Stepwise changes to a nanobody against RpiR

The target was the HTH-type transcriptional regulator RpiR from Clostridia, possibly just one domain of it.

Target sequence: MTIFDTIEKNRKFLNKNENYLLKYILENIEKVSNMRIQDLSKETFTSTATIVRFCNKLSYSGYSEFKANLRNSIDRENNHKKISDNMFLFDDIAKTKDLINDSLIDEVISIIHDAEKIDFYGEGSSKDVCIDISRKFHLVEKNCRYFNDSSIMYSTASDLDSKTLIIAISMSGETSQVIKAVNIAKTRGCRIICVTSVGYNTLANLSDKCLFIFSSEYEINNIKFKSRVTANAIMEYVFFRYLDKYL

Starting nanobody, numbered sequentially rather than by an antibody scheme: QVQLVETGGGLVQAGGSLRLSCAASGSTFSNYSMGWFRQAPGKEREFVATITFIGSIIYYADSVKGRFTISRDNGKNMVYLQMHSLKPEDTAIYYCAASTQFGGIFQHLYDYWGQGTQVTVSS

The structures were computed, not measured, so every effect on binding is a prediction.

The first step made two replacements in the nanobody's CDR3, T100Y and Q101W, and the result was superior by the score. Q101 had touched only the target's L104. Tryptophan spread across L104, E107, V108, K209, C210 and L211 and hydrogen-bonded to E107, a plausible fit for a broad ring with an NH donor. Y100 rested against target S103, losing the backbone hydrogen bond to N101. Elsewhere, binder I57 reached target D98, and binder D111 formed a salt bridge with K209. The pair became the baseline, though this step alone could not divide the credit.

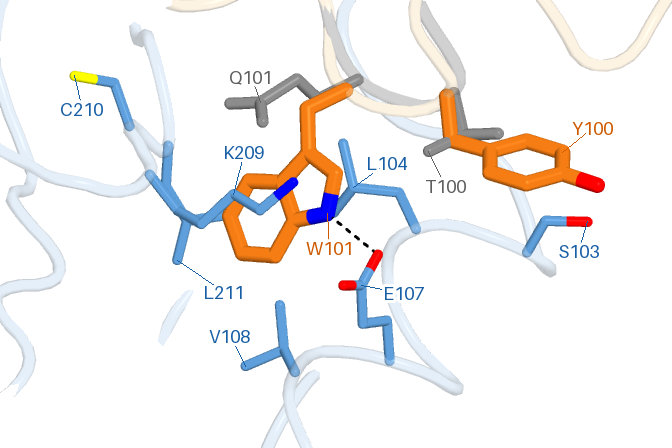
Q101W and T100Y beside target S103, L104, E107 and K209 to L211, with old side chains gray, new ones orange and target residues blue. Only one of the repeated predictions is pictured each time, with dashes for its possible hydrogen bonds; the text counts only contacts that most of the models share.

Step two reversed one of them with W101Q, and predicted binding was far weaker. Glutamine again reached only target L104, and the new contacts of binder I57 and D111 disappeared. Y100 picked up hydrogen bonds to the target's N101 and E107 without making up the loss. This pointed to the tryptophan as the source of the earlier gain, and it stayed.

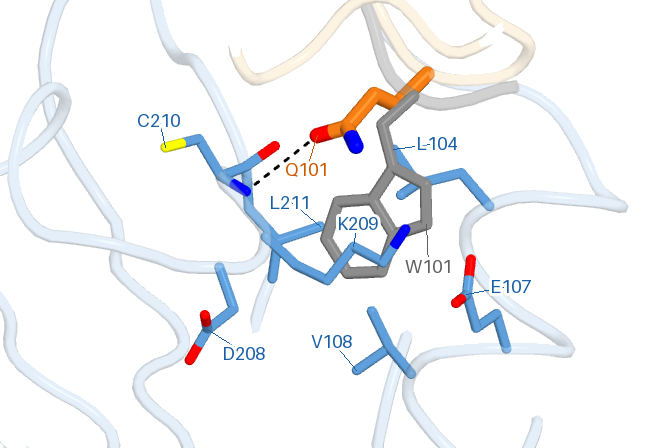
W101Q with target L104, E107, V108 and D208 to L211.

F106M, further along CDR3, was far inferior by the score. The phenylalanine had lain against the target's G199, Y200, A204, N205 and F212, whereas the variant could not be placed reliably. Methionine is also hydrophobic, but its flexible chain probably made a poor substitute for a flat, rigid ring. The baseline was unchanged.

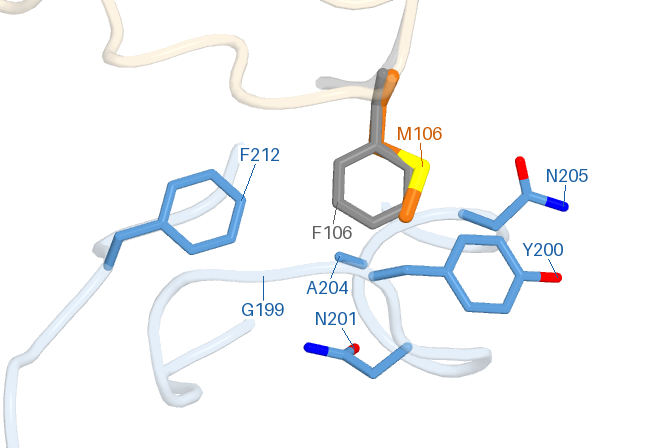
F106M among target G199, Y200, N201, A204, N205 and F212.

Step four combined T100's successor replacement Y100F with G103A and H108G, all in CDR3, and predicted binding fell a long way. In the baseline, Y100 met target S103, G103 grazed F212, and H108 leaned on N205 while hydrogen-bonding to the backbone of A204 and S207. Losing the histidine's bonds was one possible cause, and crowding from the alanine another. With three changes and no dependable model of the complex, neither could be established, and all three were dropped.

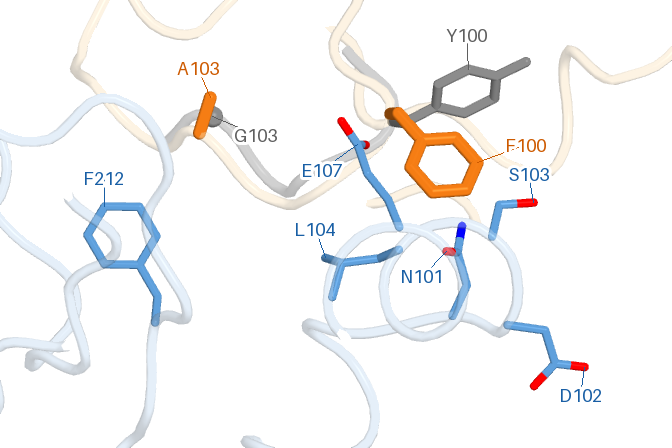
Y100F and G103A laid onto the earlier design's pose, near target N101 to L104, E107 and F212.

Next came T52Y in CDR2 with W101Q and I105F in CDR3, a set that proved far inferior to the baseline by the score. T52 had only brushed the target's D98 and L99, and I105 had sat against G199 and Y200. The variant had no convincing placement. Since removing the tryptophan had already been costly by itself, this discarded set said little about the two added rings.

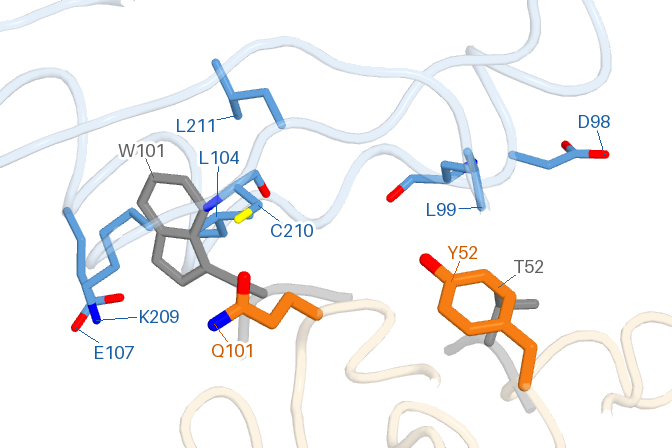
W101Q and T52Y with target D98, L99, L104, E107 and K209 to L211.

With F102M and F106E in CDR3, predicted binding was much weaker. F102 had covered target L99 and F212, and F106 the neighboring patch around Y200 and A204. No trustworthy arrangement emerged for the variant. Burying a charged glutamate in place of a ring would probably be expensive, but the methionine may have contributed too. Both phenylalanines stayed.

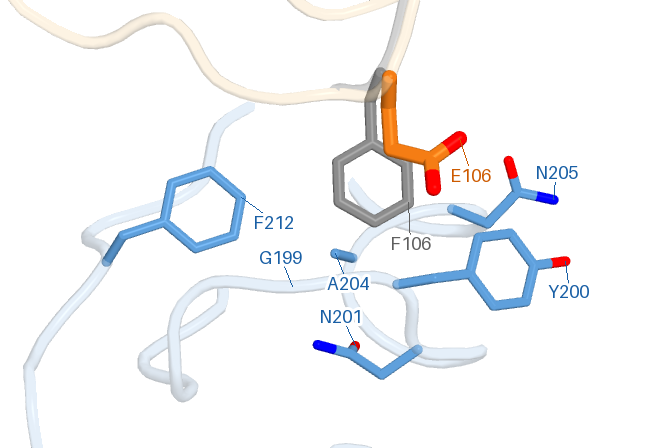
F106E laid onto the earlier design's pose, beside target G199 to N201, A204, N205 and F212.

Step seven, Y100T, restored the original CDR3 threonine and gave stronger predicted binding. Where tyrosine had rested on target S103, the small hydroxyl side chain hydrogen-bonded to E107, which apparently suited this polar spot better. Binder S56 also came against target D98. This new baseline differed from the start only by Q101W, confirming that the first gain had not needed the tyrosine.

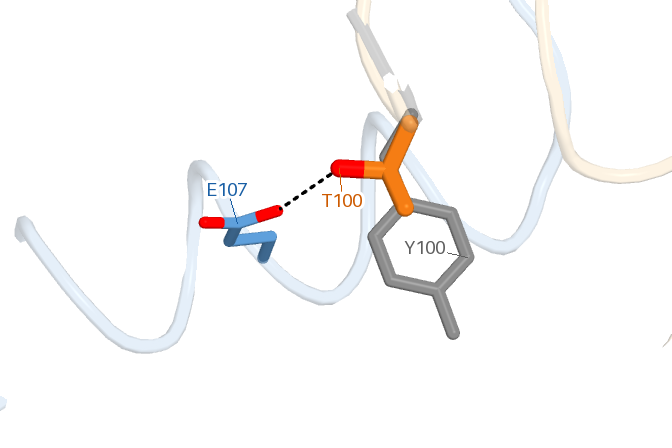
Y100T and target E107, with the old binder laid onto the new pose.

In CDR2, the replacement F53I left the design far inferior by the score. Phenylalanine had spanned the target's L99, I100 and N101; isoleucine kept only N101, and binder S56 lost touch with D98. A branched aliphatic side chain may have fitted this stretch less well than a flat ring. It was not kept.

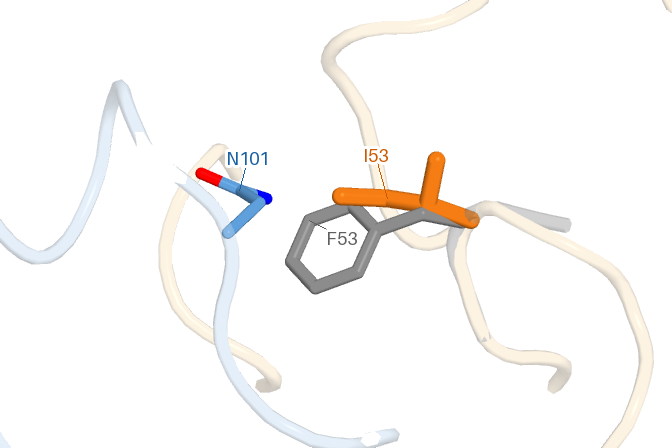
F53I and target N101, with the old binder laid onto the new pose.

Step nine paired F53H in CDR2 with F106Y in CDR3, and predicted binding was about the same. H53 touched only target N101. Y106 stayed against A204, N205 and F212, gave up its contact with Y200, and hydrogen-bonded to the backbone of G199 and N201. Binder N31 and T100 gained hydrogen bonds to target S103 and N101 respectively, and I54 replaced S56 against target D98. The new bonds may only have offset the lost packing and the cost of taking polar groups out of water. The baseline stood.

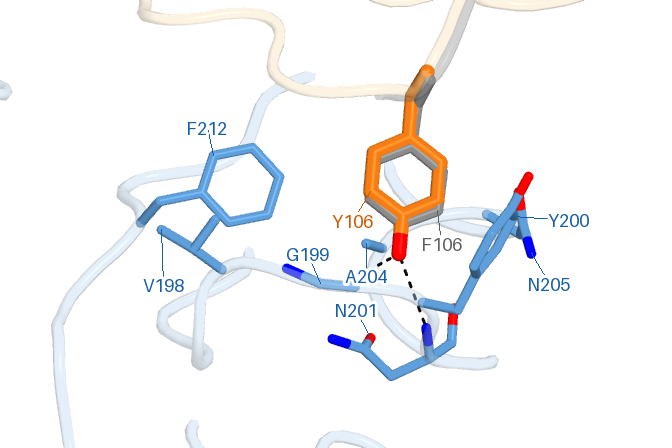
F106Y against target V198 to N201, A204, N205 and F212.

F53H alone also came out level with the baseline by the score and was set aside. Histidine kept target N101 but lost L99 and I100, and binder I54 again took over from S56 at D98. Isoleucine had lost the same contacts and fared far worse, so contacts alone did not explain the difference; ring shape may have mattered. Comparison with step nine also suggested that F106Y had been roughly neutral.

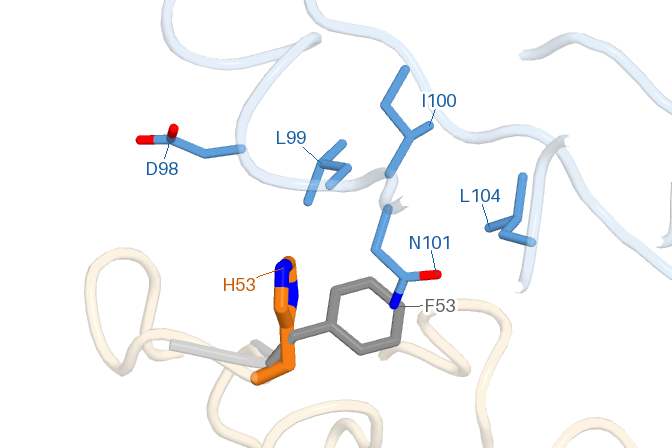
F53H near target D98, L99, I100, N101 and L104.

Step eleven combined T52N and F53H in CDR2 with F106Y, and predicted binding became stronger. Threonine had scarcely met the target, but N52 hydrogen-bonded to the backbone of D98. H53 now bonded to the backbone of D98 and I100 while still touching N101. Y106 made its bonds to G199 and N201 and kept the packing against Y200, although binder F102 slipped off target F212. Only T52N separated this design from step nine, so the asparagine made the difference in this background, perhaps by helping to position the histidine. All three entered the baseline.

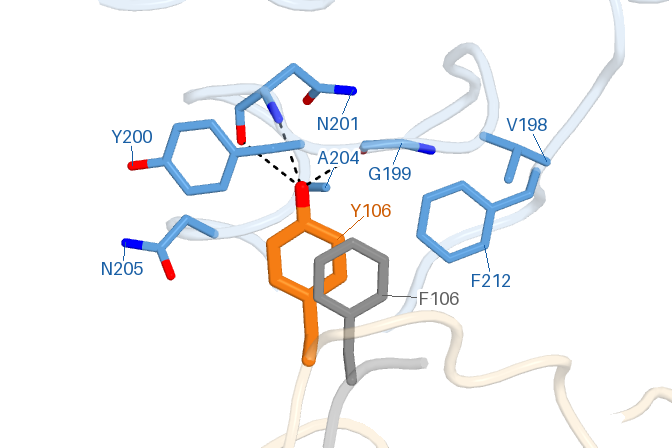
F106Y with target V198, G199, Y200, N201, A204, N205 and F212.

F102Y in CDR3 made no real difference to predicted binding. Phenylalanine by then touched only target L99; tyrosine kept that and reached F212 as well. Its hydroxyl found no hydrogen-bond partner on the target, so it seemed merely tolerated. F102 remained.

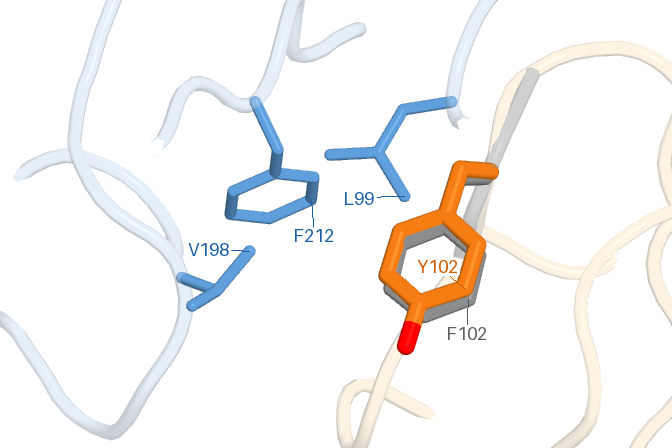
F102Y beside target L99, V198 and F212.

S33N in CDR1 together with G104Y in CDR3 was superior by the score. Neither original residue had made lasting contact with the target, and N33 made none either. Y104, however, settled against V198, G199 and F212, while binder W101 extended to target I111. Covering that hydrophobic surface was the likelier explanation, though the replacements were never separated and N33 could have helped indirectly. Both were carried forward.

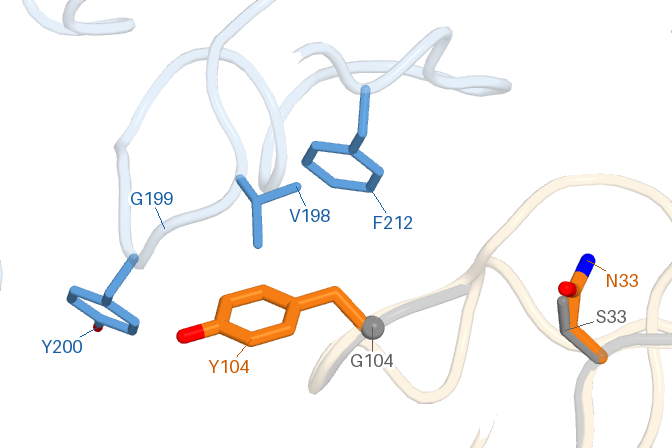
G104Y and S33N with target V198, G199, Y200 and F212, the old binder laid onto the new pose.

The CDR3 replacement Y106N weakened predicted binding. Tyrosine had bonded to the target backbone at G199 and N201 and pressed against A204, N205 and F212. Asparagine only skimmed Y200, N205 and F212, and binder W101 lost target I111. The short amide was presumably unable to fill the site or reach the same partners, so tyrosine stayed.

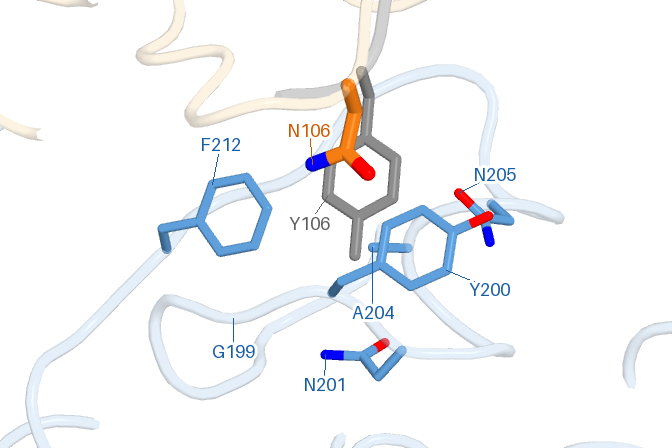
Y106N beside target G199 to N201, A204, N205 and F212.

The best design overall came from step thirteen and carried S33N, T52N, F53H, Q101W, G104Y and F106Y. It was far superior to the start by the score, with a confidently modeled interface.

Final sequence: QVQLVETGGGLVQAGGSLRLSCAASGSTFSNYNMGWFRQAPGKEREFVATINHIGSIIYYADSVKGRFTISRDNGKNMVYLQMHSLKPEDTAIYYCAASTWFGYIYQHLYDYWGQGTQVTVSS

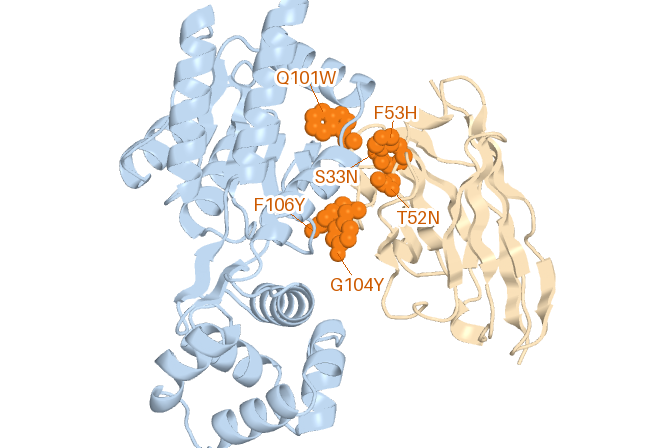
The whole final complex, with the target pale blue, the binder pale orange and side chains that differ from the start as orange spheres.

For this target, the predictions favored an aromatic-rich CDR3. Binder position 101 did best with tryptophan, lying between the target's L104 to I111 helix and its K209 to L211 strand. Position 106 needed a ring, phenylalanine or tyrosine, beside target A204, N205 and F212. Either ring served at 102, and tyrosine at 104 probably helped by covering target V198 and F212.

Around that core, the models favored polar partners: binder T100 for target E107, and N52 with H53 for the backbone at D98 and I100. Binder H108 and D111 also held polar contacts, and I57, Y59, I105 and L109 supplied packing, though none was tested alone. The binder choices to avoid, by these predictions, were glutamine at 101, non-aromatic side chains at 106, isoleucine at 53 and tyrosine in place of threonine at 100.